User: The target is a CpsD/CapB family tyrosine-protein kinase from Bacillaceae.

Target sequence: MVRRMIEKSLITLKRPQSIIAEQYSNIRTNIEFSMYEHNAKTIVVTSPTAGEGKSTMITNLAFSLAQEGKKVLIIDSNVRHPSIHHYFKMKNVVGLTNVLVGQKPLSEAITITEHNIAVITSGPIPANSTQLFASSVMIELLDAVKEQFDVVLLDSAPVLEGMDTKTFAGRCDGVILVVSRGKTENDEAIEAKQILDVAKANVMGIVLNAKTNSFLKRRHRGFFQV

Starting minibinder: MKLVFLKLSKKLKEALKEEIKSEKDLEEVANFLFSQIVRVAENEEEAKEIAKEAIELYKKLFGDENKDFVEFLEEYFERNFS

Predicted structure:
Amino acid sequence: MVRRMIEKSLITLKRPQSIIAEQYSNIRTNIEFSMYEHNAKTIVVTSPTAGEGKSTMITNLAFSLAQEGKKVLIIDSNVRHPSIHHYFKMKNVVGLTNVLVGQKPLSEAITITEHNIAVITSGPIPANSTQLFASSVMIELLDAVKEQFDVVLLDSAPVLEGMDTKTFAGRCDGVILVVSRGKTENDEAIEAKQILDVAKANVMGIVLNAKTNSFLKRRHRGFFQV
Amino acid sequence: MKLVFLKLSKKLKEALKEEIKSEKDLEEVANFLFSQIVRVAENEEEAKEIAKEAIELYKKLFGDENKDFVEFLEEYFERNFS
């Protein structure tokens, strides 16, 4: 009791990791409720453009889901600009593209990480990723992983960059669109949403990274200069 | 970093297509958004800034087709911050 009260009074000493974990626990709960409403297991996580923070969001969401006891799979389907293997410190030798071209069975592409999160990395960069995503093998892969896992998160290429995400998003149970703050960036979010609607993708919602204004922080410090 | 989930449920999309909006469905969306913002914001000023950003995104997604929805969100948040 006393120790807990001391911890509350020292909230300004709270570690940045616990603050980040709390934010992802909050958004995880809201995403899970939406997944239940849509009866959704396979979730594409994408963004209008690069640099919106989707891979970081996917990774932290997976940790939060796994801590809750869910069987979680992450698939790196951003095969031209893969990043998931960096987050898990894995080699990217055998992955999604190897399965899609018929070189490897699905079971050899799945790696269980130390946090009990399963990962399929992208594998080698393919010559024609859009054709692979359009194939019946992709449909079979999605059906198979739905049977093995409680939640499947697909890290997908930005909607406005090529045809990959547009090609397979409608075959998944839902889509979450990640958007960072930016006035001109909102027009890109609208365009991405329209493309996903044309693809008949189930856009369940948008994760808004509503950055607090760092401009206000500098003014409130009164200090600065840099 | 402050993360807020803007839901786009089927029920909301159906309500927005009708000439007479279901006020219960609009209020559910507004309250879902408000409760998230209050949880992640450090103070009322930050909560208002996050709300402004979220409402602007909804406005761009639905405002040309559903001015009443955007006005409902703006009024809801004004009442709950007053």

Model: All structures and binding outcomes here are computational predictions, not measurements.

User: Do phenylalanines in place of binder Met1, Lys13 and Glu45 make binding less effective? Met1 touches target Ile20, Gln23 and Tyr24, Lys13 grazes target Val203, and Glu45 has no steady partner.

Model: Yes, far less effective in the prediction, so the starting design remains the parent. No reliable complex emerges to show why.

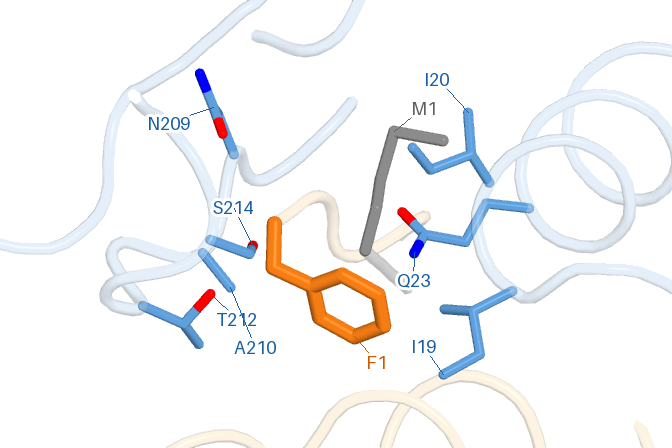
Phenylalanine (orange) in place of Met1 (gray), with target residues including Ile20 and Gln23 in blue. Throughout, dashed lines are the polar contacts of just the one model drawn; the discussion ignores those that don't recur across predictions.

User: Is the variant with serine in place of Val40 and lysine in place of Glu53 a poorer binder? Val40 brushes target Asn26, and Glu53 salt-bridges target Arg181.

Model: Yes, it is predicted to be far poorer, with no dependable placement. Lysine may repel that arginine, though serine could also contribute.

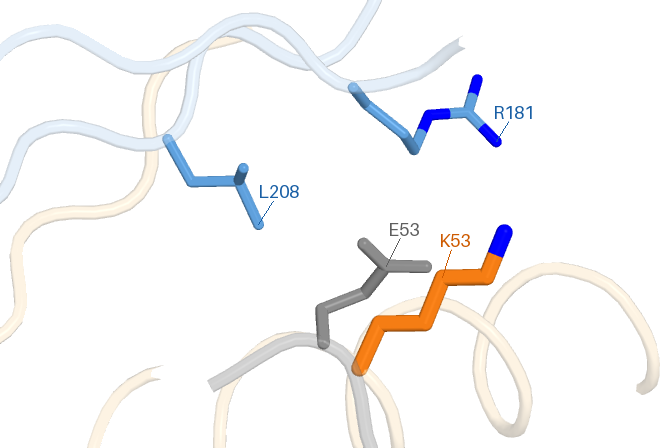
Lysine in place of Glu53, with target Arg181 and Leu208.

User: Tryptophan in place of Lys2 and leucine in place of Ser9: keep or toss? Lys2 pairs backbones with target Ala210, while Ser9 skims target Glu37, His38 and Met204.

Model: Toss; predicted binding worsens sharply. The binder's position becomes uncertain, leaving the cause open.

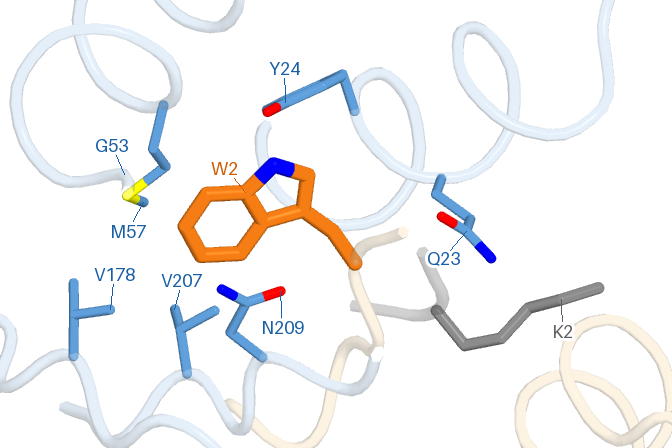
Tryptophan in place of Lys2, with target Gln23, Tyr24 and Asn209.

User: Could lysine in place of Leu8 and phenylalanine in place of Arg39 weaken the interaction? Leu8 pairs backbones with target Met204 and rests against its Gly205 and Ile206; Arg39 grazes target Asn26.

Model: Yes, a large weakening is expected. The binder shifts, Lys8 disengages, and Phe39 meets target Glu22 and Gln23. Losing the backbone bond may loosen the end of the binder's strand.

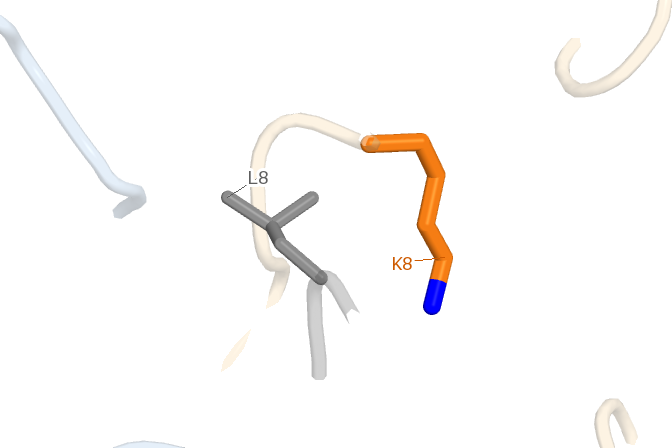
Lysine in place of Leu8, with the parent overlaid on the new pose and no target residue close enough to draw.

User: Do phenylalanine in place of Leu6, isoleucine in place of Leu8 and leucine in place of Glu45 make binding less effective? Leu6 pairs backbones with target Ile206 and touches its Leu208; Leu8 holds target Met204, and Glu45 is free.

Model: Yes, far less effective, as modelled. Phe6 lies against target Asn30 and Ser34, and Ile8 loses steady contact. Both backbone bonds disappear, suggesting disrupted strand pairing.

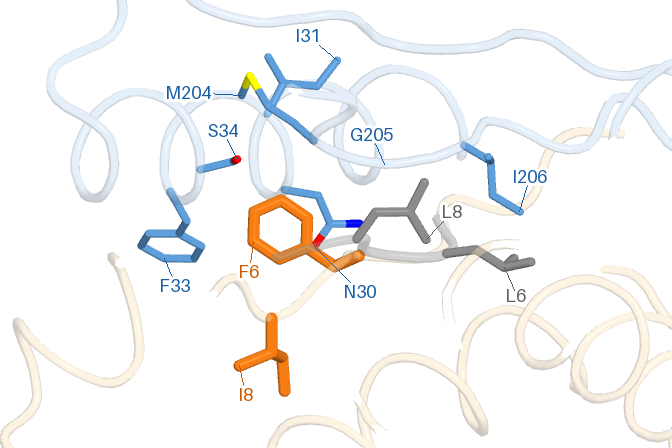
Phenylalanine in place of Leu6 and isoleucine in place of Leu8, with target Asn30, Ser34 and Ile206.

User: Is the variant with glycine in place of Phe5 and tryptophan in place of Lys60 a poorer binder? Phe5 nestles among target residues including Ile27, Ile31, Ile176 and Val207. Lys60 salt-bridges target Asp187 and touches its Ile190.

Model: Yes, far poorer by prediction, without a trustworthy complex. Glycine probably leaves that hydrophobic pocket empty and makes the strand floppier.

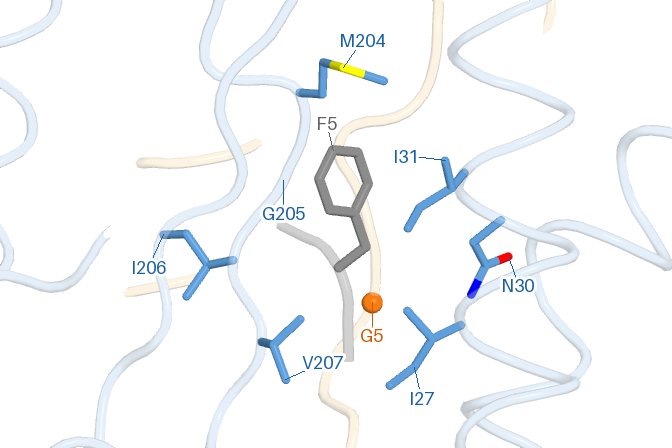
Glycine in place of Phe5, with target Ile27, Ile31 and Val207.

User: Tyrosines in place of Leu6 and Gln36: keep or toss? Leu6 pairs with target Ile206, and Gln36, on the binder's second helix, hydrogen-bonds to target Asn30.

Model: Toss; computed binding worsens greatly, and no clear arrangement emerges. Either ring might crowd the interface.

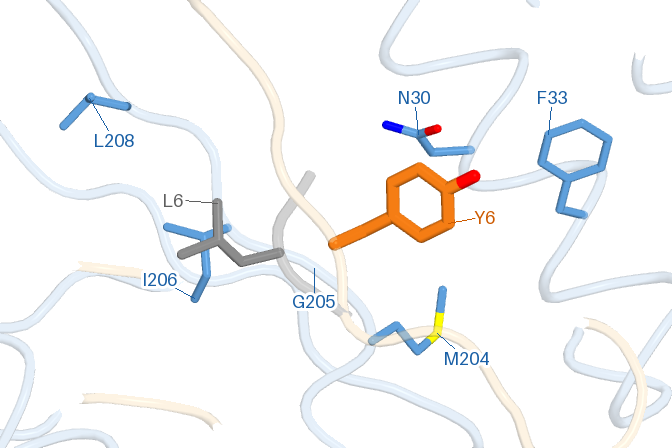
Tyrosine in place of Leu6, with target Asn30, Ile206 and Leu208.

User: Could proline in place of Leu6, valine in place of Gln36 and asparagine in place of Glu53 weaken the interaction? The originals bond to target Ile206, Asn30 and Arg181, respectively.

Model: Yes, severe weakening is predicted, with the docking unresolved. Proline lacks the amide hydrogen used in strand pairing, valine's side chain cannot hydrogen-bond, and asparagine is uncharged, so each could hurt.

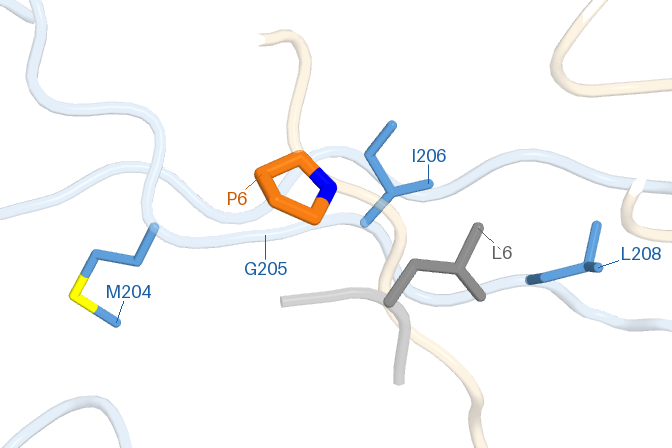
Proline in place of Leu6, overlaid on the parent's pose, with target Ile206 and Leu208.

User: Do leucine in place of Val4, phenylalanine in place of Lys7 and tyrosine in place of Lys60 make binding less effective? Val4 pairs backbones with target Leu208, Lys7 brushes target Glu37, and Lys60 salt-bridges target Asp187.

Model: Yes, predicted binding falls. Leu4 keeps the pairing, Phe7 reaches target Phe33 and Ser34, and Tyr60 meets target Asn186 and Ile190. The salt bridge goes, but the contacts identify no clear culprit.

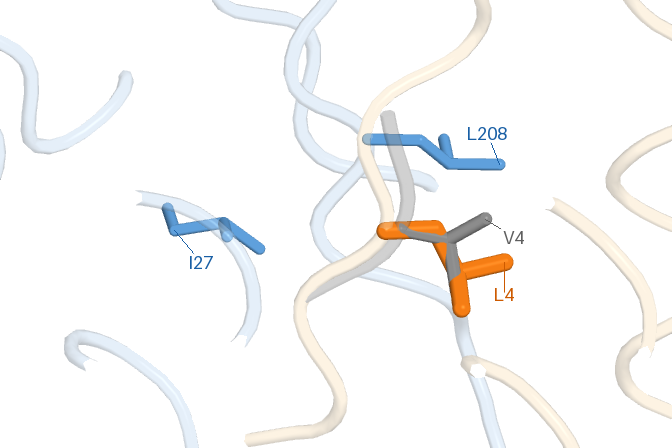
Leucine in place of Val4, with target Ile27 and Leu208.

User: Is the variant with tryptophans in place of Leu3 and Lys7, plus phenylalanine in place of Ile50, a poorer binder? Leu3 touches target Tyr24, Ile27 and Asn209, Lys7 skims target Met204, and Ile50 meets target Ala210.

Model: Yes, it is expected to be far poorer. The binder slides, Trp7 takes the pocket that held binder Phe5, and backbone bonds to target Leu208 and Ala210 vanish. A competing aromatic anchor may pull the strand out of register.

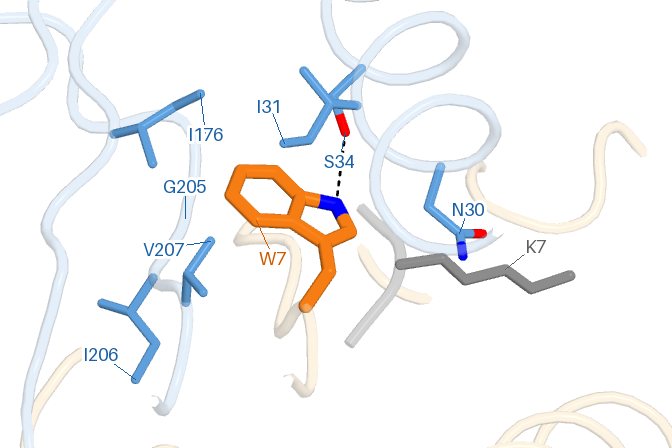
Tryptophan in place of Lys7, with the parent overlaid on the new pose beside target Ile31, Ser34 and Ile176.

User: Asparagine in place of Lys2, serine in place of Phe5 and leucine in place of Lys60: keep or toss? Lys2 pairs with target Ala210, Phe5 fills the pocket, and Lys60 salt-bridges target Asp187.

Model: Toss; modelled binding drops steeply. Asn2 retains its pairing and Leu60 touches target Asn186 and Ile190, but Ser5 hardly engages and the binder shifts. As with glycine, an unfilled pocket is a plausible cause.

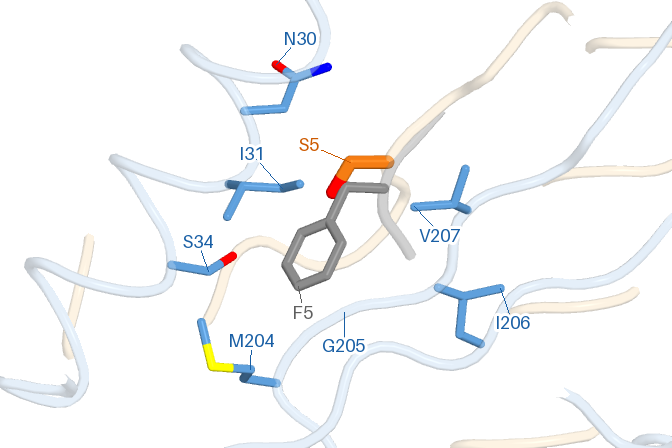
Serine in place of Phe5, with target Asn30, Ile31 and Ile206.

User: Could glutamine in place of Met1, asparagine in place of Leu8 and proline in place of Lys10 weaken the interaction? Met1 rests on target Ile20 and Tyr24, Leu8 pairs with target Met204, and Lys10 grazes target His38.

Model: Unlikely; they are predicted to strengthen it, and this variant becomes the parent. Gln1 hydrogen-bonds to target Tyr24. Asn8 preserves the pairing that lysine and isoleucine lose, adding hydrogen bonds with target His38 and the Val203 backbone. Pro10 sits against target Glu37 and His38. Together they may secure both ends of the strand.

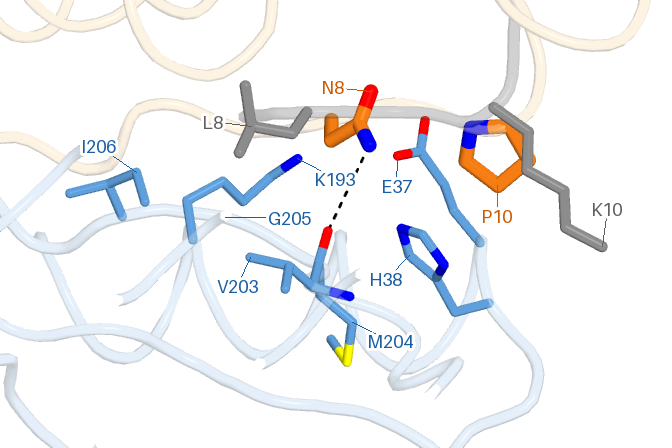
Asparagine in place of Leu8 and proline in place of Lys10, with target Glu37, His38, Val203 and Met204.

User: Do proline in place of Lys7, arginine in place of Lys11 and asparagine in place of Lys60 make binding less effective? In this parent, Lys7 salt-bridges target Glu37, Lys11 brushes it, and Lys60 touches target Asn186 and Ile190.

Model: No, more effective by prediction, so all three carry forward. Pro7 skims target Met204 and Gly205, Arg11 grazes target Glu37, and Asn60 touches target Ile190. Binder Ser9 gains a hydrogen bond to that glutamate. Proline may stiffen the strand's end, but this round cannot isolate its effect.

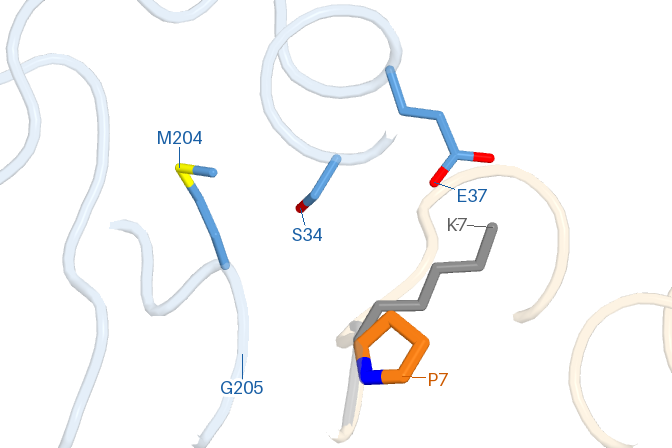
Proline in place of Lys7, with target Glu37, Met204 and Gly205.

User: Is the variant with tryptophans in place of Val4 and Leu61 a poorer binder? Val4 pairs with target Leu208, and Leu61 lies among target Ala189, Ile190, Lys193 and Ile206.

Model: Yes, far poorer, as computed. Trp4 adds packing against target Leu208 and Ala210, but Trp61 loses target Ile190, and binder Gln1 and Lys2 shed contacts. The rings may be too bulky for a close fit.

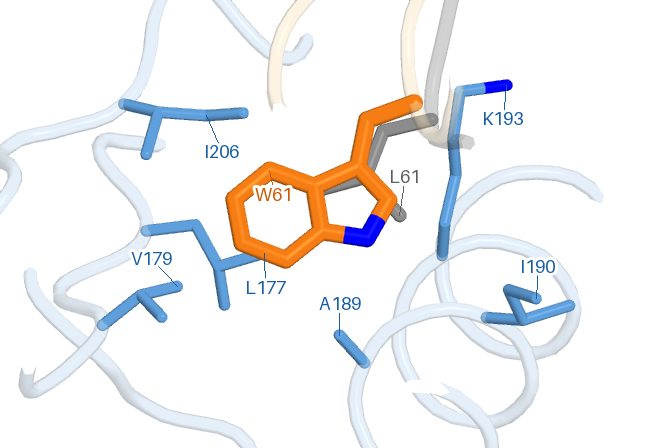
Tryptophan in place of Leu61, with target Ala189, Ile190, Lys193 and Ile206.

User: Tyrosine in place of Lys21 and phenylalanine in place of Tyr58: keep or toss? They sit in a loop and the third helix, neither steadily touching the target.

Model: Keep; predicted binding improves, making this the parent. Neither new residue engages the target, although binder Arg11 settles against target Glu37. The contacts hardly explain the gain, which may be indirect.

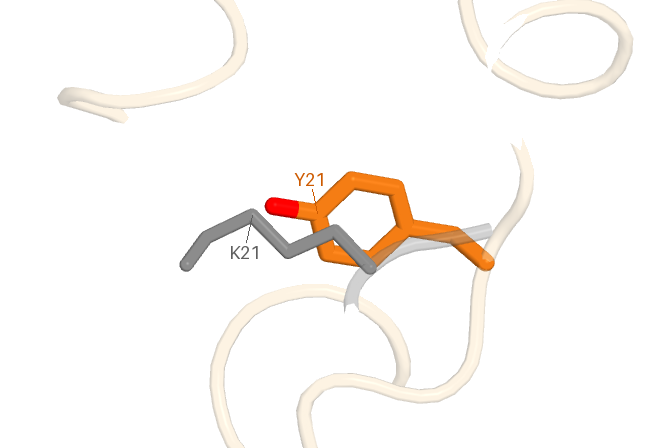
Tyrosine in place of Lys21, with the earlier binder overlaid on the new pose and no target residue close enough to draw.

User: Could tyrosine in place of Lys2 and aspartate in place of Glu49 weaken the interaction? Lys2 pairs with target Ala210 and touches its Lys211; Glu49 salt-bridges target Arg181.

Model: Yes, weakening is expected, so the parent stays. Tyr2 keeps the pairing but trades target Lys211 for Gln23. Asp49 scarcely reaches the arginine, perhaps because it is shorter.

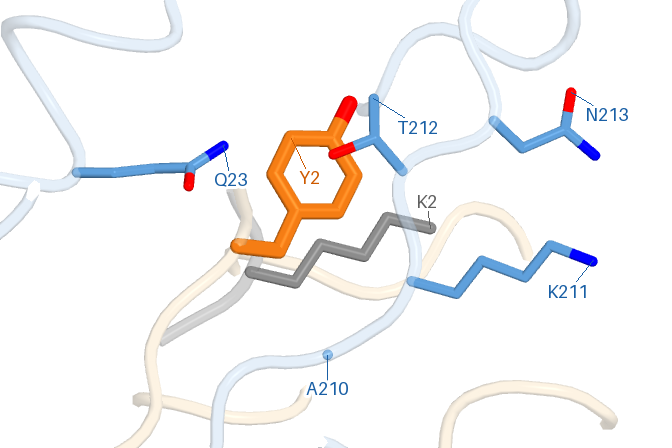
Tyrosine in place of Lys2, with target Gln23, Ala210 and Lys211.

User: Which design is best overall?

Model: The one carrying Gln1, Pro7, Asn8, Pro10, Arg11, Tyr21, Phe58 and Asn60. It has a confidently modelled interface and far better predicted binding than the start.

Final sequence: QKLVFLPNSPRLKEALKEEIYSEKDLEEVANFLFSQIVRVAENEEEAKEIAKEAIELFKNLFGDENKDFVEFLEEYFERNFS

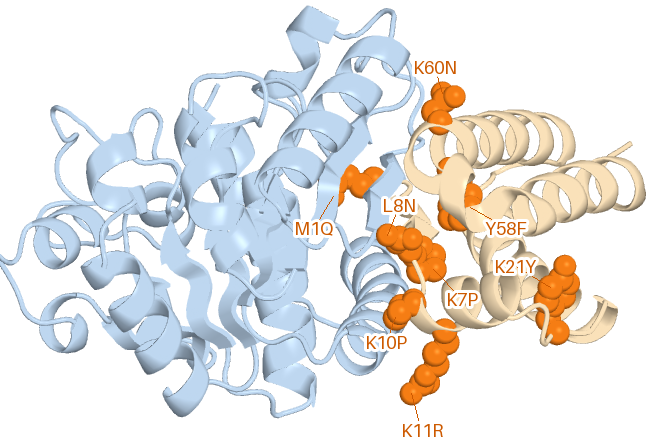
The final complex, with the target pale blue, the binder pale orange and substituted side chains as orange spheres.

User: What does this target want from a binder?

Model: The predictions favor an extended segment whose positions 2, 4, 6 and 8 pair backbones with target Ala210, Leu208, Ile206 and Met204. Binder Phe5 fills the hydrophobic pocket, with Leu3 alongside. Hydrogen-bonding amides at binder positions 1 and 8 and prolines at 7 and 10 are favored, though only seen in combinations.

On the binder's helices, the favored design sets Phe32 and Gln36 against target Asn30, and long acidic side chains at 49 and 53 against target Arg181. Its hydrophobic Leu57, Leu61 and Phe62 gather around target Ile206.

The predictions disfavor variants that shrink binder Phe5, place aromatics or proline at 6, or remove the negative charge at 53. Those with aromatics at 2, 3, 4, 7 or 61 also fare worse, though accompanying substitutions may share the blame.